A tryptophan on a helix of Cas4, a CRISPR-associated exonuclease from Thermonema, marks one end of the site considered here, which also takes in a lysine-bearing loop and a small hydrophobic patch. The binder is a helical minibinder of 69 residues. Nothing was measured: all structures and effects on binding are computed predictions.

Target sequence: MLYPLMHLTATHINYYYLCRRKLWLFHHGIHMEHNSDLVHAGKLVEEYSYARRSECNRQLALRARLDAHTQLLGVIDYFDPEARLIHETKKSNRKEEAHIAQMRFYQLLLKENGIEDCRGIIEYPLLRSSTEVPPLDATTEAQLRQELHTMAQMLRQAHCPPLLQTRWCRQCAYYDYCYIDEAEN

Starting binder sequence: GDDDDEEALRFFRALFRNLPEARVVVREFLESQGIDADMWFRMSRTMREALEDAIMDYGDEFAAFLRAR

Computed backbone of the complex, before any changes:
Amino acid sequence: MLYPLMHLTATHINYYYLCRRKLWLFHHGIHMEHNSDLVHAGKLVEEYSYARRSECNRQLALRARLDAHTQLLGVIDYFDPEARLIHETKKSNRKEEAHIAQMRFYQLLLKENGIEDCRGIIEYPLLRSSTEVPPLDATTEAQLRQELHTMAQMLRQAHCPPLLQTRWCRQCAYYDYCYIDEAEN
Amino acid sequence: GDDDDEEALRFFRALFRNLPEARVVVREFLESQGIDADMWFRMSRTMREALEDAIMDYGDEFAAFLRAR
């Protein structure tokens, strides 16, 4: 079966860990703000093109191919190429598992662009704390790739997935669309 | 319980429908939690994102704050 090239971003990873319905709505363009994020990441990749030759360390745009049908896009807040250190900043640590997954997504993008063994640091300025993420190993990479394939499969389905465990997911930015689907369960 | 959750959901929906008012409410909530609201807003691309993150990160606390208002 042939279908359009799918683009997955760091926002997709975050939403996968938060709420698969929000992920599905985000991907299918139901919230204009999130559509802007996808367009913004693609535009930055076109303008700045690649990390290997880039001298810009902020808002580093990267792309990689997951398979014949899925491309990965990401914009890294700051990358220190000498230290091989990815910097990301978050408002809170309440969804740290999602933040770590996003960091691993960036590590994969860098690896696919020839820069291996990058470390990550997630900074929480409002909490005056940080979390280090070790380099991507084979086990963690395999898990991430499986999650990305699962995500791509889910997003190719015609129907919106059921709500996840997070009880507040139904209230997020997709308020009219999430509410419309509420009656199903 | 379920009734409390439904009330919180109604408040959150109302905030999404009026983002200028949501800014005031989110600021009051964040300050009640000891969180620097100005920095929270600066770290957000839009008011909608700031509201989303407050609900997703601190939804239980936010719901309790709204019930107490």

Each variant alters the working design, the best binder so far, and is compared with it.

Phenylalanine 12 to threonine, in the binder's first helix, is probably a neutral change. Phe12 lies against the target's Trp168 and Gln171, while threonine reaches only Gln171. The aromatic contact with Trp168 appears dispensable, and the working design stands.

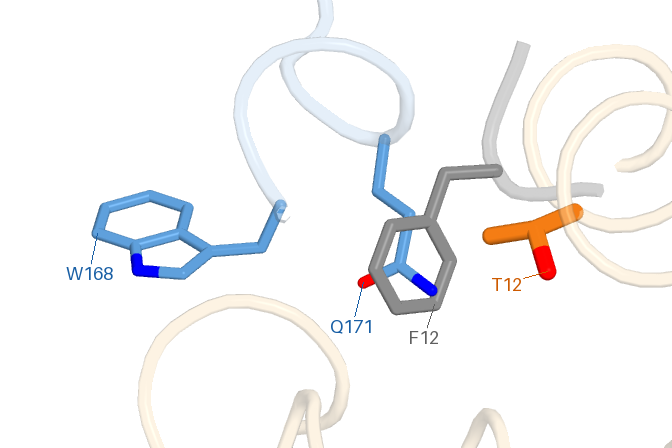
Phenylalanine 12 to threonine near Trp168 and Gln171, with the old side chain gray, the new one orange and target residues blue. Only one of the repeated predictions is pictured each time, with dashes for its possible hydrogen bonds; the text counts only contacts that most of the models share.

The phenylalanine 16 to methionine mutant should bind about as well as the working design. The ring, a turn further along the helix, rests on the target's Gln171 and Tyr175, whereas methionine only grazes Gln171. That packing seems to contribute little. The change is not kept.

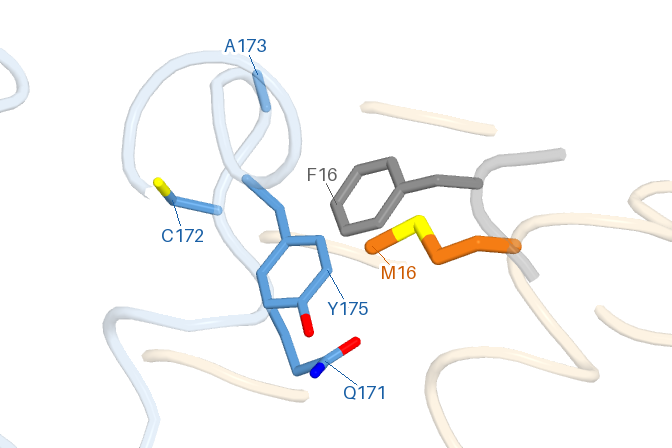
Phenylalanine 16 to methionine, with the target's Gln171, Cys172, Ala173 and Tyr175.

With phenylalanine 16 to tyrosine and glycine 59 to alanine together, binding is expected to decrease. Tyr16 finds no stable contact. Ala59, in the fifth helix, settles against the target's Trp168, while binder Ala8 and Phe12 leave it. The added methyl group may displace the first helix, but the two effects cannot be separated. Both changes are dropped.

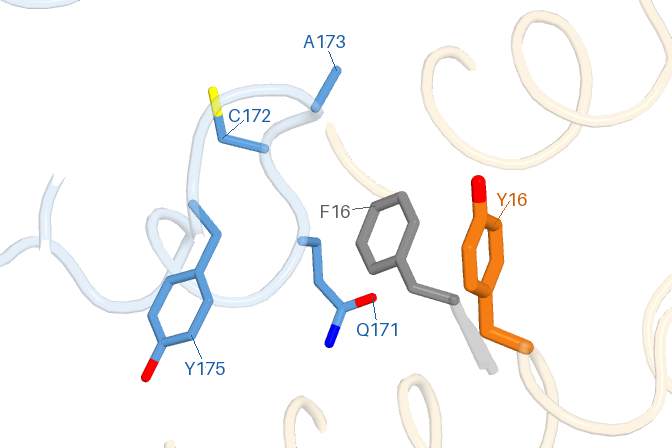
Phenylalanine 16 to tyrosine, with the target's Gln171, Cys172, Ala173 and Tyr175.

Aspartate 57 to glutamine, in the fourth helix, probably gives a worse binder. Glutamine preserves the hydrogen bonds to the target's Ser92 and Arg94 but no longer packs on Ser92. So small a difference does not clearly explain the result, and Asp57 stays.

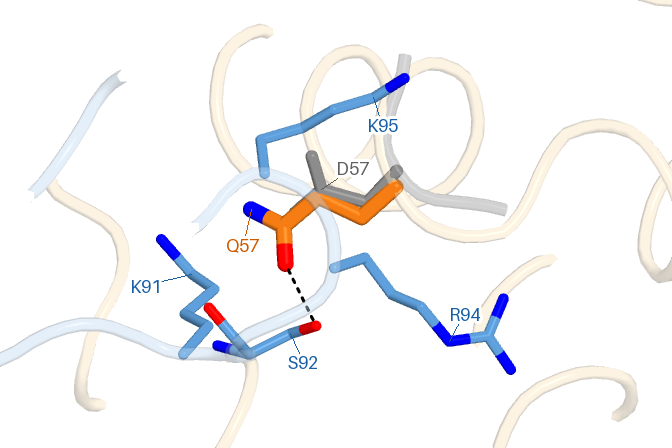
Aspartate 57 to glutamine, with the target's Lys91, Ser92, Arg94 and Lys95.

The serine 44 to asparagine mutant should bind far less well than the working design. Ser44, in the loop after the third helix, hydrogen bonds to the target's Lys91. With asparagine, the complex cannot be modelled reliably, perhaps because the loop has no room for a larger group. Serine is retained.

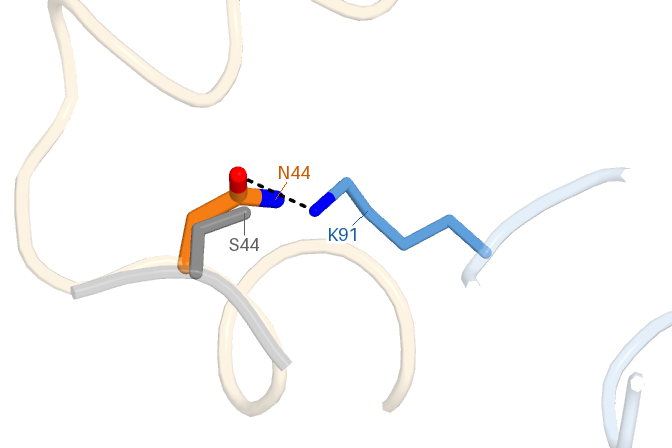
Serine 44 to asparagine, beside the target's Lys91.

On changing serine 44 to aspartate, binding is likewise expected to fall sharply. A carboxylate could in principle pair with the target's Lys91, yet again no dependable placement emerges. Amide and acid fare alike, suggesting that serine's size or hydroxyl geometry matters more than charge. This variant is also discarded.

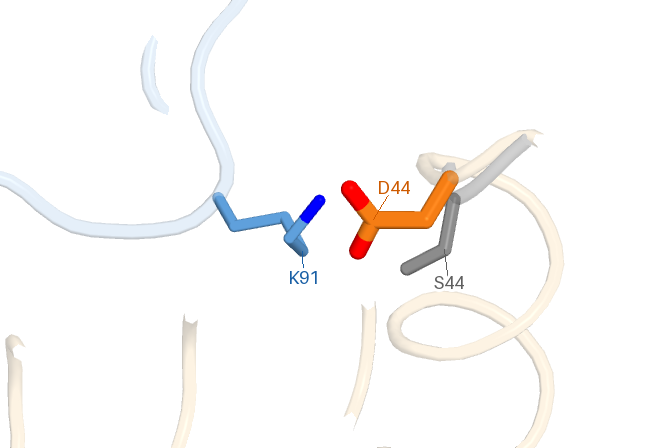
Serine 44 to aspartate, laid onto the earlier design's pose, beside the target's Lys91.

Leucine 9 to phenylalanine with phenylalanine 16 to tyrosine probably makes a better binder. Leu9 contacts the target's Trp168 and Gln171, but Phe9 lies on Arg170 and Tyr175. Tyr16 now hydrogen bonds to the backbone of the target's Gln171 and packs on Cys172 and Ala173. The first helix thus seems to trade Trp168 for a better seat nearby. Tyr16 made no steady contact when paired with Ala59, so its role appears to depend on context, and neither change can be credited alone. This variant becomes the working design.

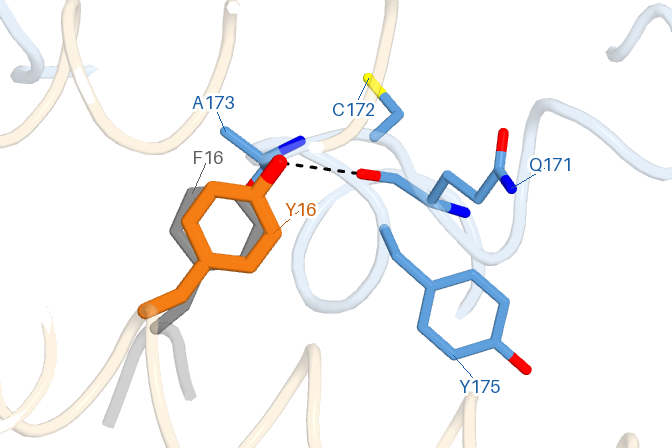
Phenylalanine 16 to tyrosine, with the target's Gln171, Cys172, Ala173 and Tyr175.

The tryptophan 40 to tyrosine mutant should bind less tightly than the working design. Either ring, projecting from the third helix, meets the target's Lys91 and Leu126, but the larger indole may cover their nonpolar surfaces better. Elsewhere, contacts with the target's Trp168 return and a salt bridge to Asp176 disappears. Trp40 stays.

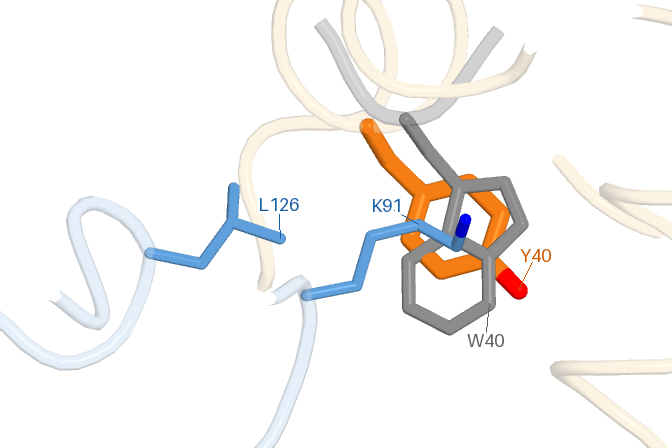
Tryptophan 40 to tyrosine, with the target's Lys91 and Leu126.

After aspartate 57 to tyrosine, binding is expected to stay level. The salt bridge to the target's Lys95 and the hydrogen bond to Ser92 give way to broad packing along that loop and a hydrogen bond to His99. The binder shifts, and its Met43 loses the target's Thr89 and Lys90. Gains and losses plausibly cancel, and the change is not adopted.

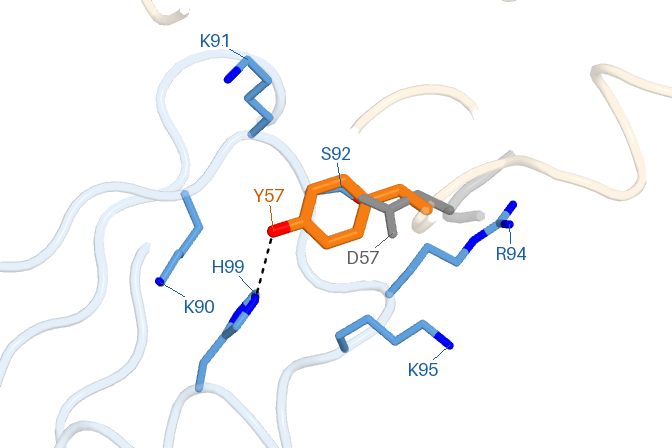
Aspartate 57 to tyrosine, with the target's Lys90, Lys91, Ser92, Arg94, Lys95 and His99.

Aspartate 5 to lysine with aspartate 36 to glutamate probably weakens binding. Both sites are peripheral: Asp5, in the first helix, only brushes the target's Arg170, Lys5 has no lasting partner, and either acid in the loop at 36 just skims Leu126. Binder Glu49 loses its salt bridge to the target's Lys91, which the local contacts do not explain. Neither change is kept.

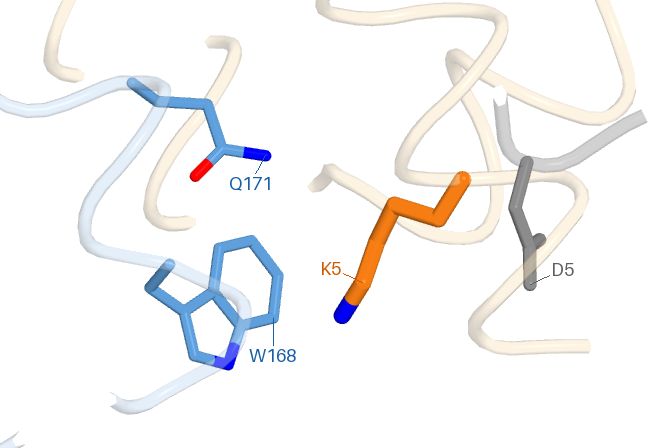
Aspartate 5 to lysine, with the old binder laid onto the new pose and the target's Trp168 and Gln171 shown.

The mutant combining tyrosine 16 to leucine and methionine 43 to arginine should bind far more weakly. No credible complex is obtained. Leucine cannot make Tyr16's hydrogen bond, and arginine brings positive charge to where Met43, in the third helix, nestles among the target's Thr89, Lys90, Lys91, Pro125 and Leu126. Either could be responsible, and both are rejected.

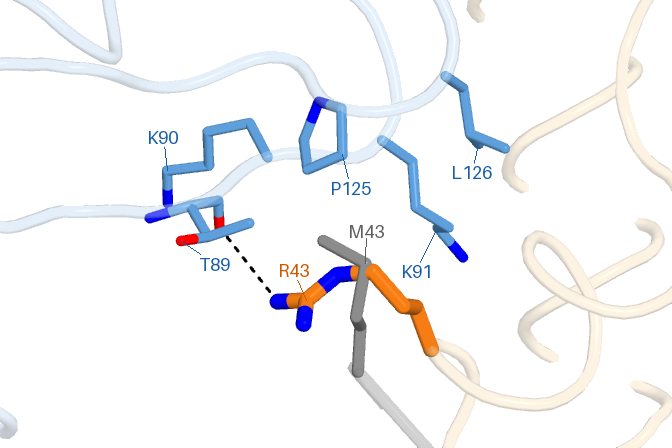
Methionine 43 to arginine, with the target's Thr89, Lys90, Lys91, Pro125 and Leu126.

With isoleucine 55 to alanine, in the fourth helix, binding is expected to increase. Ile55 packs against the target's Gln171. Once it is shortened, the binder backbone at both Ala55 and Gly59 hydrogen bonds to that glutamine, and binder Asp60 gains packing on the target's Trp168. Removing bulk apparently lets the glutamine reach the main chain. This variant is the new working design.

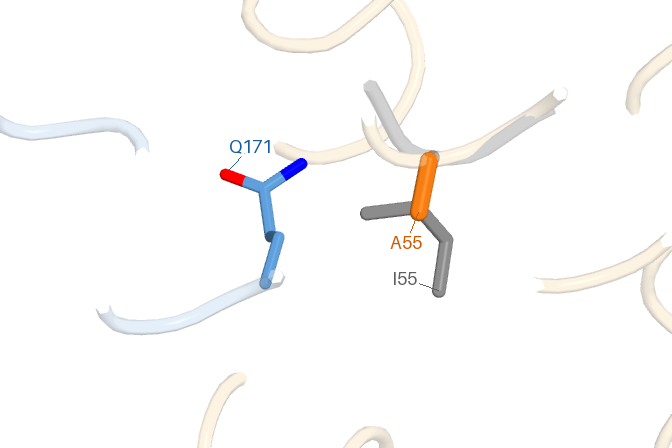
Isoleucine 55 to alanine, beside the target's Gln171.

Glutamate 6 to lysine is probably neutral. Glu6, early in the first helix, forms a salt bridge with the target's Arg170, and lysine has no steady contact. An ion pair at the rim may be worth little in water. The working design is unchanged.

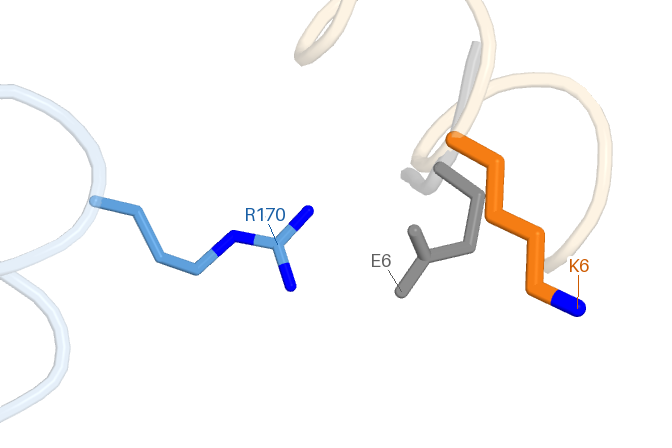
Glutamate 6 to lysine, beside the target's Arg170.

The glutamate 52 to leucine mutant should bind much less well than the working design. From the fourth helix, Glu52 forms a salt bridge with the target's Lys22 and a hydrogen bond to the Ala173 backbone. Leucine can do neither and leans on the target's Tyr175 instead. The binder moves and its Phe9 loses contact, suggesting that the glutamate anchors the pose. Glu52 is retained.

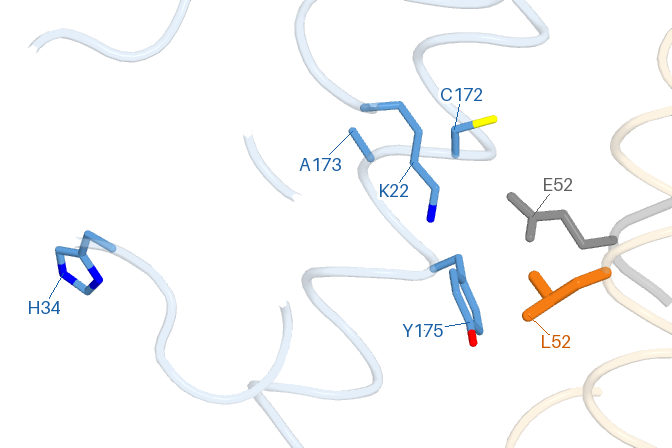
Glutamate 52 to leucine, with the target's Lys22, His34, Cys172, Ala173 and Tyr175.

On changing aspartate 60 to threonine, in the fifth helix, binding is expected to decline. Asp60 pairs with the target's Arg167 and rests on Trp168. Threonine offers only an uncharged hydrogen bond to Arg167, presumably a poorer substitute, and is not kept.

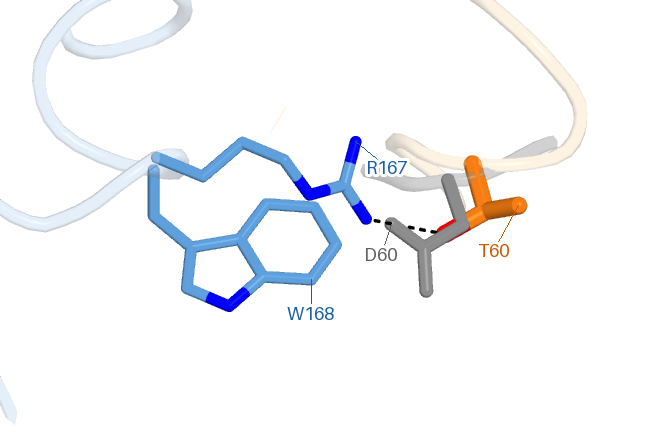
Aspartate 60 to threonine, with the target's Arg167 and Trp168.

Phenylalanine 12 to leucine with aspartate 60 to tyrosine probably yields a worse binder. Leu12 still touches the target's Gln171. Tyr60 packs on and hydrogen bonds to Arg167, but gives up the salt bridge and the Trp168 contact. This echoes the threonine result, although Leu12 may also contribute. Both changes are dropped.

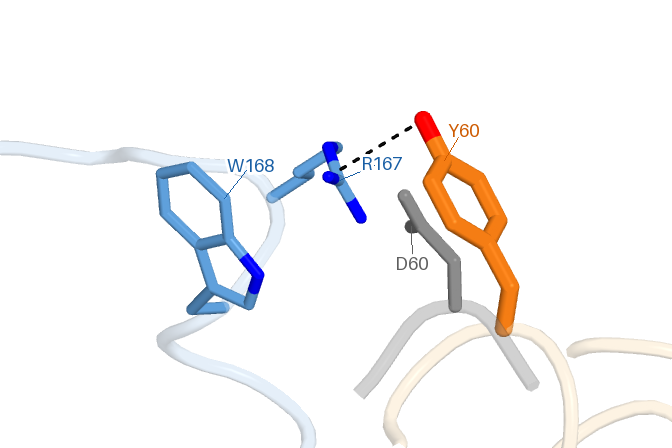
Aspartate 60 to tyrosine, with the target's Arg167 and Trp168.

The best design overall carries leucine 9 to phenylalanine, phenylalanine 16 to tyrosine and isoleucine 55 to alanine. Its interface is modelled with confidence, and it is predicted to bind far better than the starting design.

Final binder sequence: GDDDDEEAFRFFRALYRNLPEARVVVREFLESQGIDADMWFRMSRTMREALEDAAMDYGDEFAAFLRAR

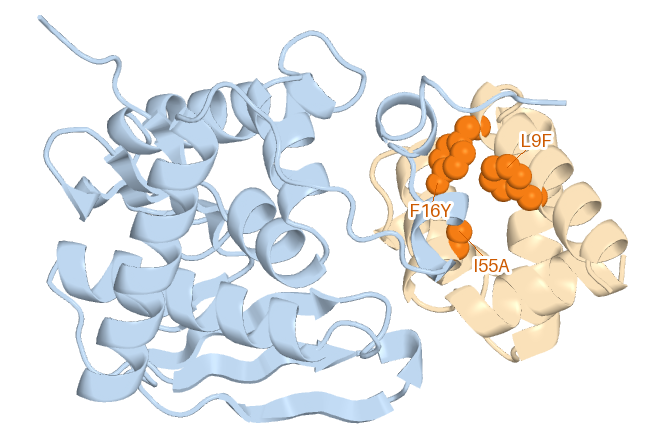
The final complex, with the target pale blue, the binder pale orange and side chains that differ from the start as orange spheres.

The predictions favor a binder that surrounds the target's Gln171, with a small side chain at binder position 55 allowing backbone hydrogen bonds and with Phe9 and Tyr16, taken together, seating the first helix. They favor acids at binder positions 52 and 60, facing the target's Lys22 and Arg167. Around the target's Lys91 and Leu126, they favor binder Ser44 and Trp40, alongside Met43, which was never changed alone. Binder positions 6 and 12 appear more tolerant, and 57 accepts tyrosine but not glutamine. The changes most strongly disfavored are asparagine or aspartate at 44, leucine at 52, and the combination of Leu16 with Arg43.